# Side-chain substitutions in a nanobody against a universal stress protein

The surface covered by this nanobody, on a universal stress protein from Sutterellaceae, consisted mainly of a β-strand and a neighboring helix, where nonpolar side chains lay among lysines and glutamates. All structures and outcomes described here came from computation, and none was measured experimentally.

Target sequence: MKVLICTDGSTLSEKAVEAAIGVAKPLNAELVGITVIAEASLKGAPETVKRLKQIEEMTKEAGLDCTIKAVVAPAPWIGITETAKEEEVDFVVMASRGMGSIGSLLLGSETQKTLSSIDRPVLVVR

Starting nanobody: AVQLQASGGGFVQPGGSLRLSCAASGFAFAILKMGWFRQAPGKEREFVSAIGLLDGTTYYADSVKGRFTISRDNSKNTVYLQMNSLRAEDTATYYCAADLRYSSKDYYRFDYWGQGTQVTVSS

Structure prediction before any mutation:
């Protein structure tokens, strides 16, 4: 069983990583941890590295297998949907909103587009 | 465009040393792994060494372990291969590789490849 988790570096996405680990652990599932980038400087993306290292560390502490990827896509929902298909994940965990969203109960636009586009179970973390 | 520029090849006598370098440019994203492969004429390309760029974990083929050292300079997006105690069988075209994906069980798979640099070891 594979569980996809995407982070954008926000505290809510960190809660989503914790939830993904909590679901994956009793299932003995492996995690595919991603962050989606449109473009980055030639000197790399220290924030991208930081996000992925956080997932790797949290997953290692939980005793789970993890693959980490930096995904290049025009929008987060595209990167999530395409990666879910390519990696043949069984389940997706994601935050209800991203770093730039306002309003505590509304779904962010990337989450809404992911839900509209994906054909796998999704756990939305608020 | 993504480009990997390998350099440092040349002619050397058995027992000698060379240092290869590979600079990554044109990446708009984070590189998580870099490595080296080699191919001698009439042979399949083989893994030489890799380094994970998050924590610096290194991997070596058995044929080069103890003689070759991979290292990195994250500030320059560059990796190096220090090749010591060179032998005739190390003669090959050496290729640099990079990837946006990292897992310890999959350290030898790469999606991005550079042009080769020739290493020739002869007496």
């Amino acid at each position: 069983m594979k569980v996809l988790i995407c982070t954008d570096g926000s505290t809510l996405s960190e809660k989503a990583v914790e939830a993904a680990i909590g679901v994956a652990k009793p299932l003995n599932a492996e995690l595919v941890g991603i962050t989606v980038i449109a473009e980055a400087s030639l000197k790399g993306a220290p924030e991208t590295v930081k996000r992925l290292k956080q997932i790797e560390e949290m997953t290692k502490e939980a005793g789970l297998d993890c693959t980490i990827k930096a995904v290049v896509a025009p929008a987060p929902w595209i990167g999530i949907t395409e990666t879910a298909k390519e990696e043949e994940v069984d389940f997706v965990v994601m935050a209800s909103r991203g770093m730039g969203s306002i309003g505590s109960l509304l779904l962010g636009s990337e989450t809404q587009k992911t839900l509209s586009s994906i054909d796998r179970p999704v756990l939305v973390v608020r | 465009a993504v480009q990997l520029q390998a350099s440092g090849g040349g002619f050397v006598q058995p027992g000698g040393s060379l240092r290869l370098s590979c600079a990554a440019s044109g990446f708009a994203f984070a590189i998580l792994k870099m490595g080296w492969f080699r191919q001698a004429p009439g042979k399949e390309r083989e893994f030489v060494s890799a380094i994970g760029l998050l924590d610096g974990t290194t991997y070596y083929a058995d044929s080069v372990k103890g003689r070759f050292t991979i290292s990195r300079d994250n500030s320059k997006n560059t990796v190096y291969l220090q090749m010591n105690s060179l032998r005739a069988e190390d003669t090959a075209t050496y290729y640099c590789a990079a990837d946006l994906r990292y897992s310890s069980k999959d350290y030898y798979r790469f999606d991005y490849w550079g042009q080769g640099t020739q290493v020739t070891v002869s007496s």

Residues are numbered sequentially along each chain, without an antibody numbering scheme. In the starting model, the binder's CDR3 loop ran along the target strand, CDR2 met the helix, and CDR1 touched both. Each variant carried one substitution and was compared with the reference, the best design up to that point.

## Variant 1: isoleucine in place of Arg101

The binder's Arg101, in CDR3, rested against target Lys69. Isoleucine in its place was likely a major setback. No reliable bound arrangement emerged, so its contacts could not be read, but a short, branched hydrocarbon may have been a poor stand-in for arginine's reach and charge.

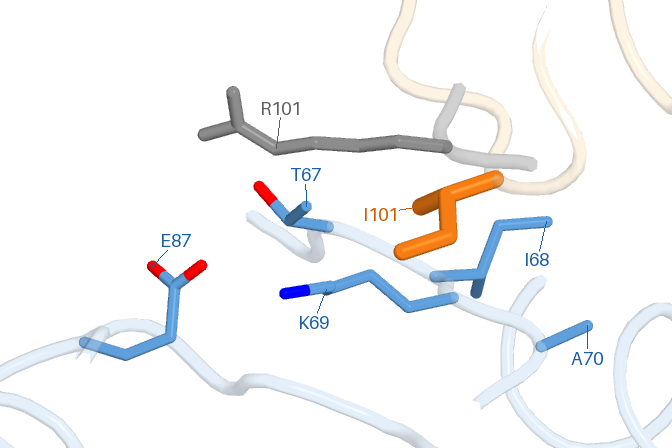
Isoleucine (orange) in place of Arg101 (gray), overlaid on the earlier pose, with target Thr67, Lys69 and Glu87 in blue. Here and below, any dashes link polar atoms that lie close in one sampled model; the text counts only contacts that most of the models share.

## Variant 2: tyrosine in place of Gly26

Gly26, in CDR1, had no lasting contact with the target. Introducing tyrosine there decreased the binder's predicted affinity, and the complex could not be modelled with confidence. Glycine permits backbone angles that other residues resist, so the loop's shape may have suffered.

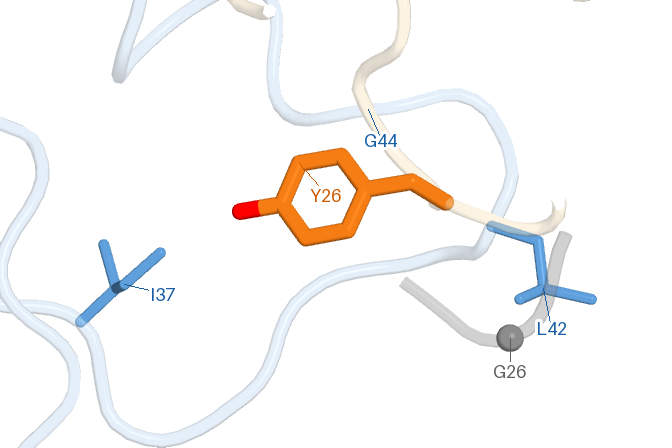
Tyrosine in place of Gly26, overlaid on the earlier pose, with target Ile37, Leu42 and Gly44.

## Variant 3: lysine in place of Ser104

Ser104 sat in CDR3 without consistently touching the target. Checked in silico, lysine here looked like a large upgrade, and this variant became the reference. The lysine found no steady partner either, although binder Leu54 gained a backbone hydrogen bond to target Lys53. The benefit may have been indirect, through loop conformation or overall charge.

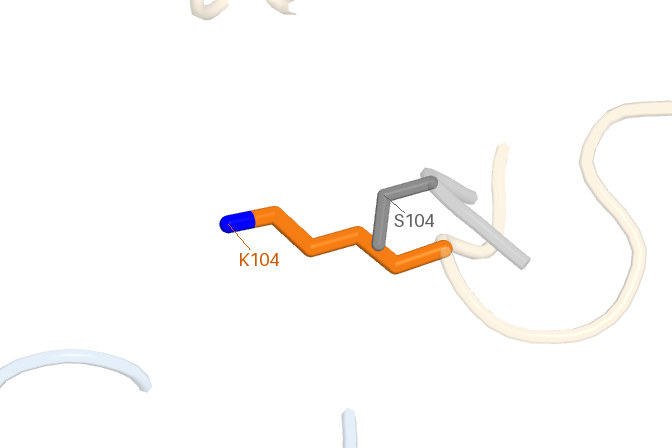
Lysine in place of the binder's Ser104.

## Variant 4: serine in place of Asp55

Asp55, in CDR2, held its negative charge near that of target Glu56. With serine instead, the binder was predicted to bind far less tightly. The serine made no stable contact, and the nanobody moved: its Ala28 met target Leu42 and its Ile31 met Thr48 and Val49, while its Leu32 left Leu52, Ile68 and Lys69. Losing that packing probably outweighed any relief from repulsion.

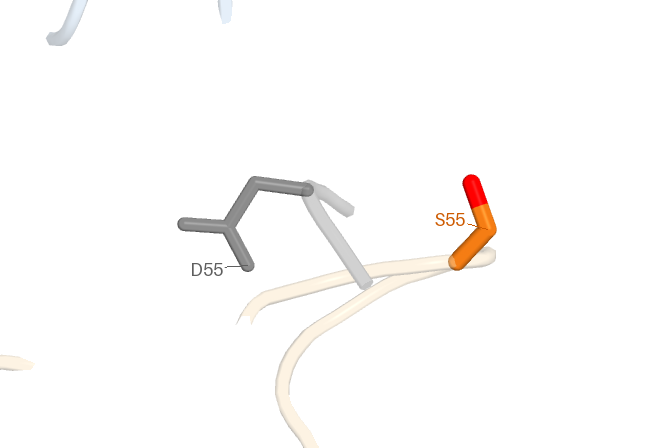
Serine in place of Asp55, with the earlier binder overlaid on the new pose.

## Variant 5: asparagine in place of Asp55

Asparagine kept roughly the shape of Asp55 while removing its charge beside target Glu56. This substitution was likely a severe setback. The new residue did not engage the target, and the binder again shifted, losing the same Leu32 contacts as its Phe27 and Ala28 met target Ala40. The carboxylate itself seemed to help maintain the original placement.

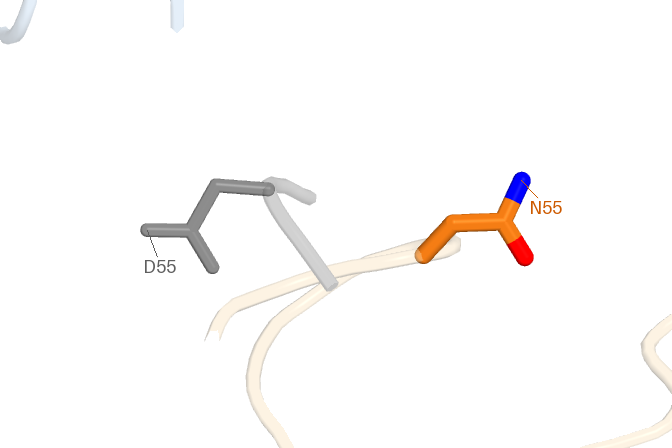
Asparagine in place of Asp55, with the earlier binder overlaid on the new pose.

## Variant 6: isoleucine in place of Leu54

Leu54, in CDR2, nestled against target Leu52, Lys53 and Ile68 and made a backbone hydrogen bond to Lys53. Introducing isoleucine sharply decreased the computed affinity. It still touched Lys53 and Ile68 but lost Leu52 and the hydrogen bond, while binder Phe29 picked up target Ala40. Branching closer to the backbone probably fitted poorly between helix and strand.

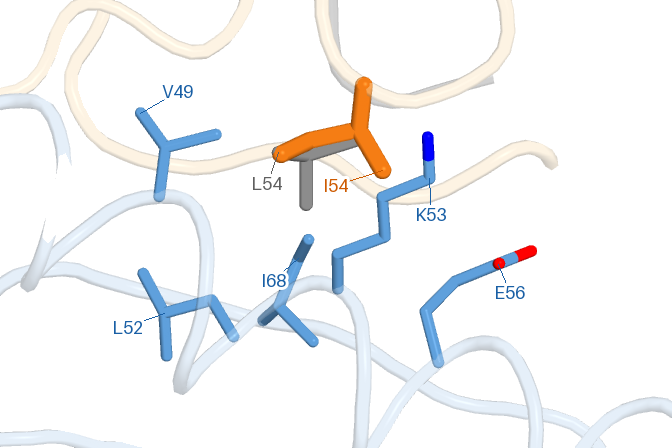
Isoleucine in place of Leu54, with target Leu52, Lys53 and Ile68.

## Variant 7: glycine in place of Lys104

Lys104 had no regular partner on the target. Modelled with glycine there, the binder looked like a downgrade, so lysine stayed. Glycine had no partner either, and binder Arg101 lost its contact with target Lys69, perhaps because CDR3 became more flexible.

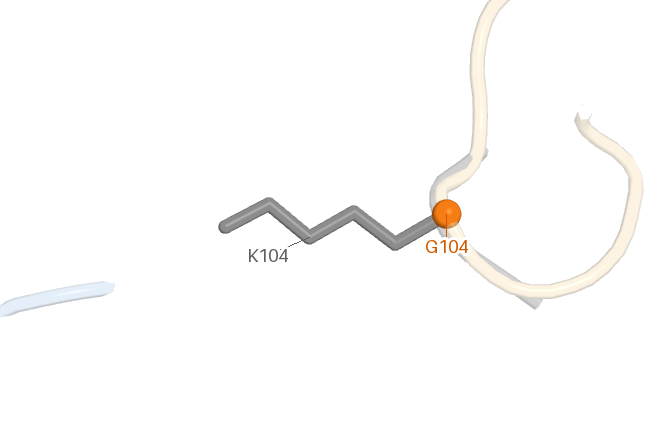
Glycine in place of the binder's Lys104.

## Variant 8: leucine in place of Tyr102

Tyr102, in CDR3, shared a backbone-to-backbone hydrogen bond with target Ile68. With leucine, the modelled binder appeared to bind less tightly. The hydrogen bond survived, but binder Leu54 no longer reached Ile68, suggesting that the aromatic ring had supported the surrounding packing.

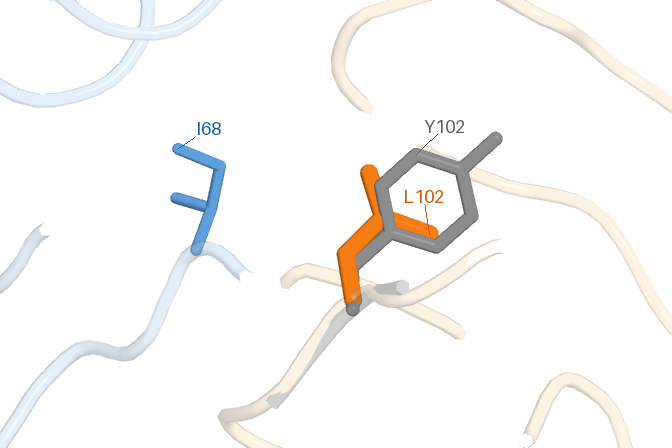
Leucine in place of Tyr102, with target Ile68.

## Variant 9: leucine in place of Ala30

Ala30, in CDR1, only grazed target Ile37 and Ala70. Leucine in its place was likely a large setback. It pressed against target Thr48 and Ala70, but binder Leu100 lost its backbone hydrogen bond with Ala70, and binder Leu54 lost both its bond to Lys53 and its contact with Ile68. The added bulk may have wedged the surfaces apart.

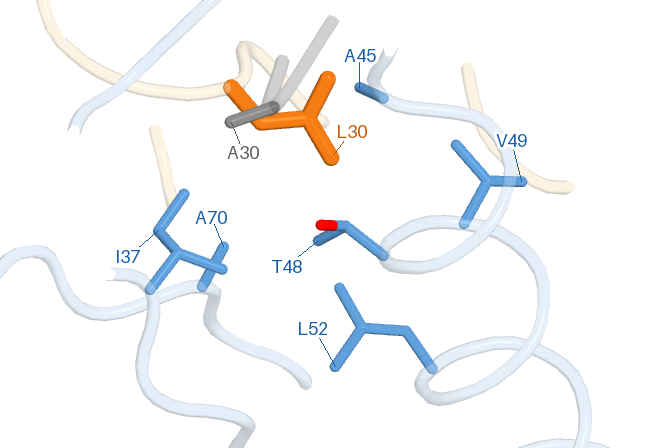
Leucine in place of Ala30, with target Ile37, Thr48 and Ala70.

## Variant 10: tryptophan in place of Ser103

Ser103, in CDR3, lay against Thr67 of the target strand. Introducing tryptophan greatly decreased the expected affinity. The variant's position on the target was too uncertain to assign contacts; possibly the large indole ring had no room beside the strand.

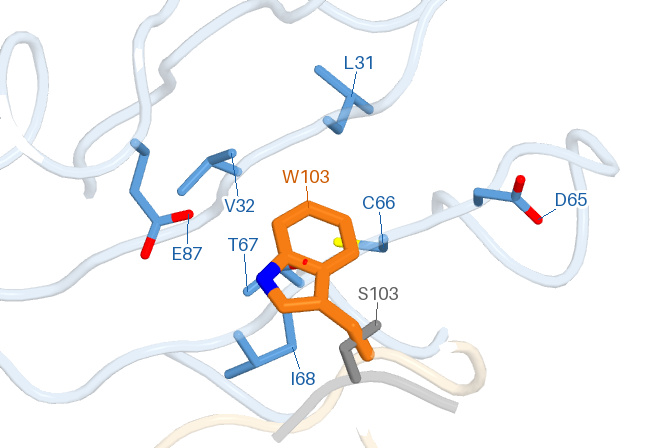
Tryptophan in place of Ser103, overlaid on the earlier pose, with target Cys66, Thr67 and Ile68.

## Variant 11: methionine in place of Ala30

Methionine put a long, flexible chain where Ala30 had lightly brushed target Ile37 and Ala70. In silico, it looked like a steep downgrade. It reached target Thr48 and Val49, but the hydrogen bond between binder Leu100 and target Ala70 disappeared. Both larger residues cost this bond, which suggested that position 30 needed to stay small.

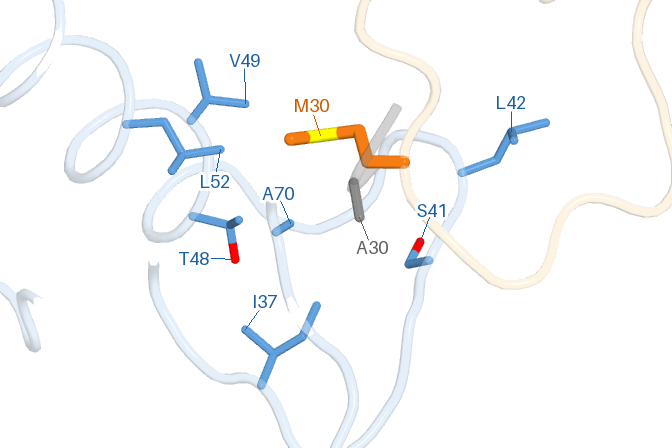
Methionine in place of Ala30, with target Thr48, Val49 and Ala70.

## Variant 12: asparagine in place of Asp111

Asp111, near the end of CDR3, made no persistent target contact. With asparagine, the binder was predicted to bind more tightly, and this variant, which retained Lys104, became the reference. Asparagine made no such contact either, so the contacts did not explain the gain. Removing a negative charge may have altered the loop or its longer-range electrostatics.

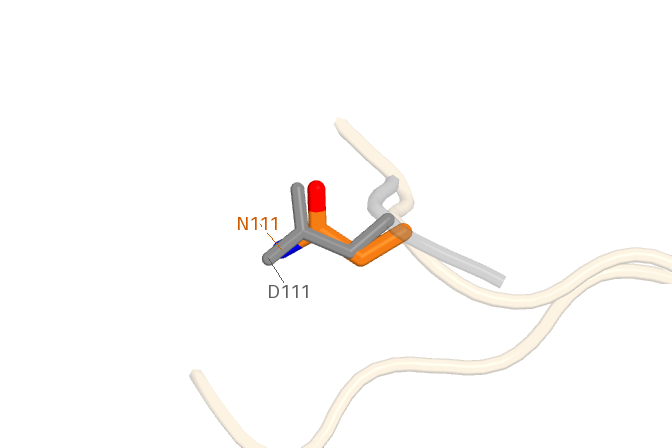
Asparagine in place of the binder's Asp111.

## Variant 13: glutamine in place of Arg101

In this reference, Arg101 lay across target Thr67 and Lys69 and formed a salt bridge with Glu87. Glutamine there was likely a major setback. Of those contacts, only Lys69 remained. A shorter, neutral side chain cannot form the salt bridge, and together with the isoleucine result this pointed to a need for length and positive charge.

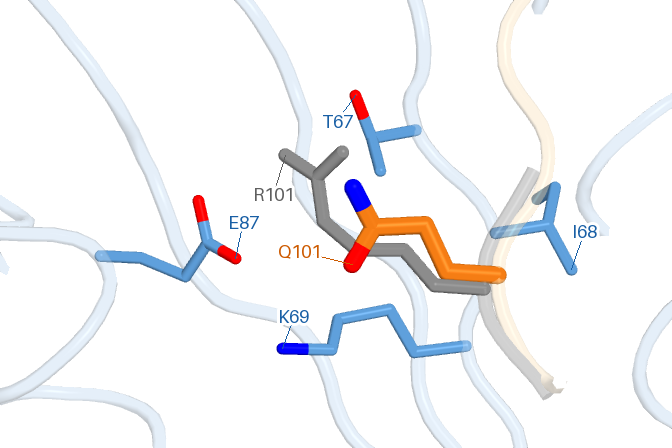
Glutamine in place of Arg101, with target Thr67, Lys69 and Glu87.

## Variant 14: glutamate in place of Leu100

Leu100, in CDR3, leaned on target Ala70, and their backbones were hydrogen bonded. Introducing glutamate strongly decreased the predicted affinity. It touched target Lys69 instead, losing both interactions with Ala70, and binder Tyr102 stopped packing against target Ile68. A carboxylate apparently suited this nonpolar spot poorly, even with a lysine nearby.

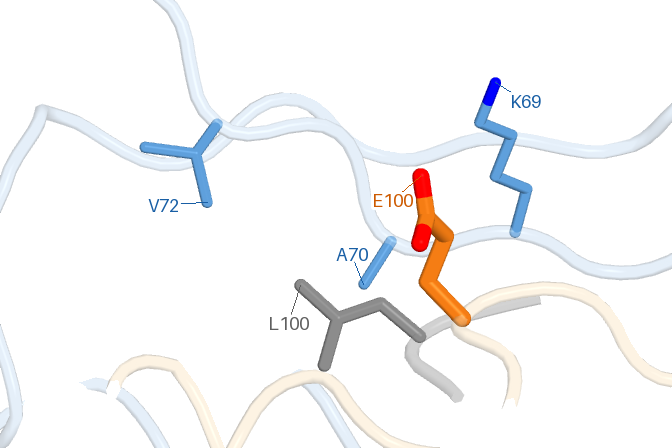
Glutamate in place of Leu100, with target Lys69, Ala70 and Val72.

## Variant 15: isoleucine in place of Leu53

The binder's Leu53, in CDR2, had no sustained contact with the target. Checked computationally, isoleucine looked like an upgrade, and it joined Lys104 and Asn111 in the reference. It made no steady contact itself, but binder Phe29 gained one with target Val49, and binder Asp55 stopped pressing on target Glu56 while remaining near it. A small adjustment of the loops may have been responsible.

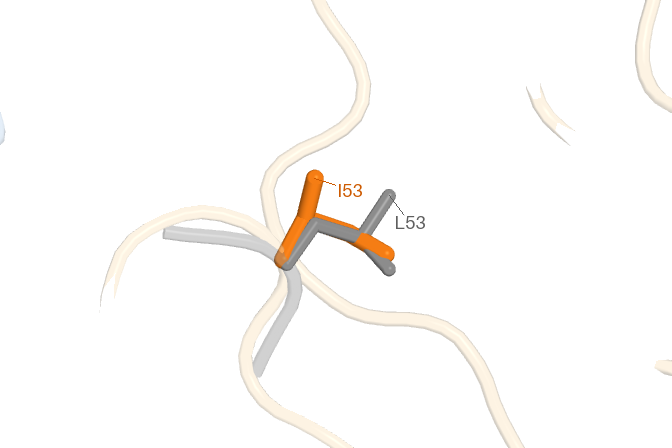
Isoleucine in place of the binder's Leu53.

## Variant 16: serine in place of Asp55, alongside Ile53

Asp55 still sat near the similarly charged target Glu56. With serine in this updated reference, the binder appeared in the model to bind much less tightly. Serine found no partner, and the nanobody shifted. Its Phe29 left target Ile37, Ala45 and Pro46, its Ile31 met Thr48, and its Lys104 approached another positive charge, target Lys60. Aspartate again seemed to set the orientation, though its own contacts did not reveal how.

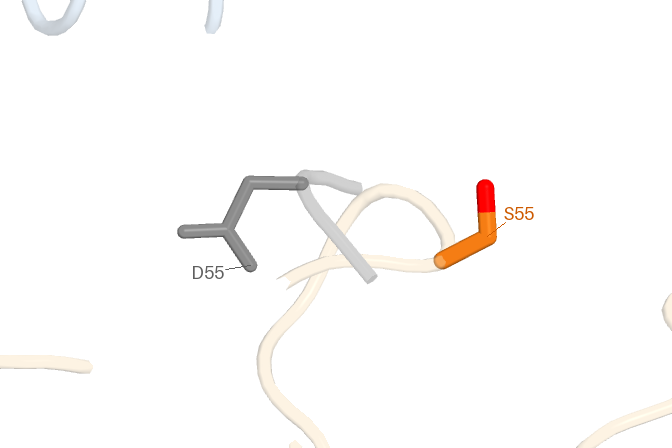
Serine in place of Asp55, with the earlier binder superimposed on the new pose.

## Variant 17: isoleucine in place of Leu100

Leu100 held target Ala70 through packing and a backbone hydrogen bond. Its isomer, isoleucine, was likely a large setback. Like glutamate, it traded Ala70 for Lys69. Binder Phe29 also lost target Pro46 and Val49, while binder Phe27 gained Ala40 and binder Leu54 gained Val49. Nonpolar character alone seemed insufficient, and leucine's shape probably helped the backbones pair.

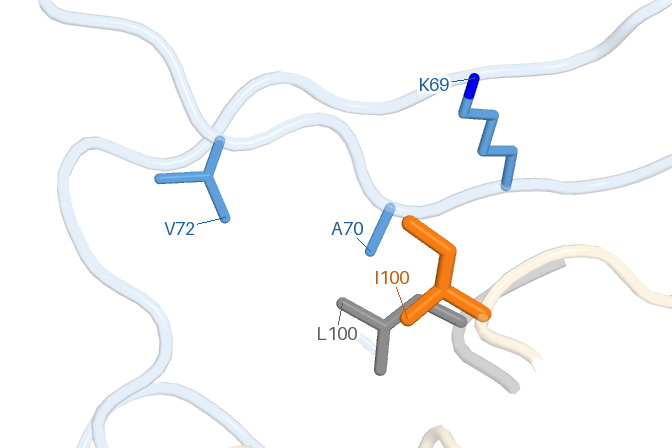
Isoleucine in place of Leu100, with target Lys69, Ala70 and Val72.

## The design with Ile53, Lys104 and Asn111

Variant 15 was the best overall, carrying isoleucine in place of Leu53, lysine in place of Ser104 and asparagine in place of Asp111. It ranked far above the starting nanobody, and its interface was predicted with confidence.

Final sequence: AVQLQASGGGFVQPGGSLRLSCAASGFAFAILKMGWFRQAPGKEREFVSAIGILDGTTYYADSVKGRFTISRDNSKNTVYLQMNSLRAEDTATYYCAADLRYSKKDYYRFNYWGQGTQVTVSS

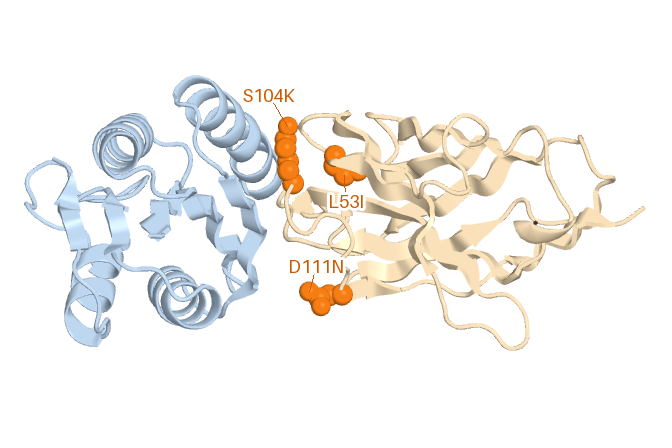
The final complex, with the target pale blue, the binder pale orange and side chains that differ from the start as orange spheres.

## What the predictions favored

The predictions favored a CDR3 paired with the target strand, with backbone hydrogen bonds from binder Leu100 to target Ala70 and from binder Tyr102 to target Ile68. Among the side chains compared, they preferred leucine at 100, arginine at 101 to reach target Glu87, aromatic tyrosine at 102 and small serine at 103. Binder Lys105, never varied, added a salt bridge to target Glu30.

Nonpolar packing carried much of the rest. Binder Leu54, preferred over isoleucine, met target Leu52 and Lys53. In CDR1, the unvaried Phe27 covered target Leu42 and Val72, Phe29 covered target Ile37, Ala45, Pro46 and Val49, and Leu32 spanned target Leu52, Ile68 and Lys69. The gains came at binder positions without steady target contacts, from Ile53, Lys104 and Asn111.

The models argued against enlarging the binder's Gly26, Ala30 or Ser103, moving the side-chain branch at Leu54 or Leu100, putting an acid at 100, and neutralizing Arg101 or Asp55, even though the aspartate sat near a target glutamate. New contacts were not predicted to pay when they cost the backbone pairing or the established CDR1 packing.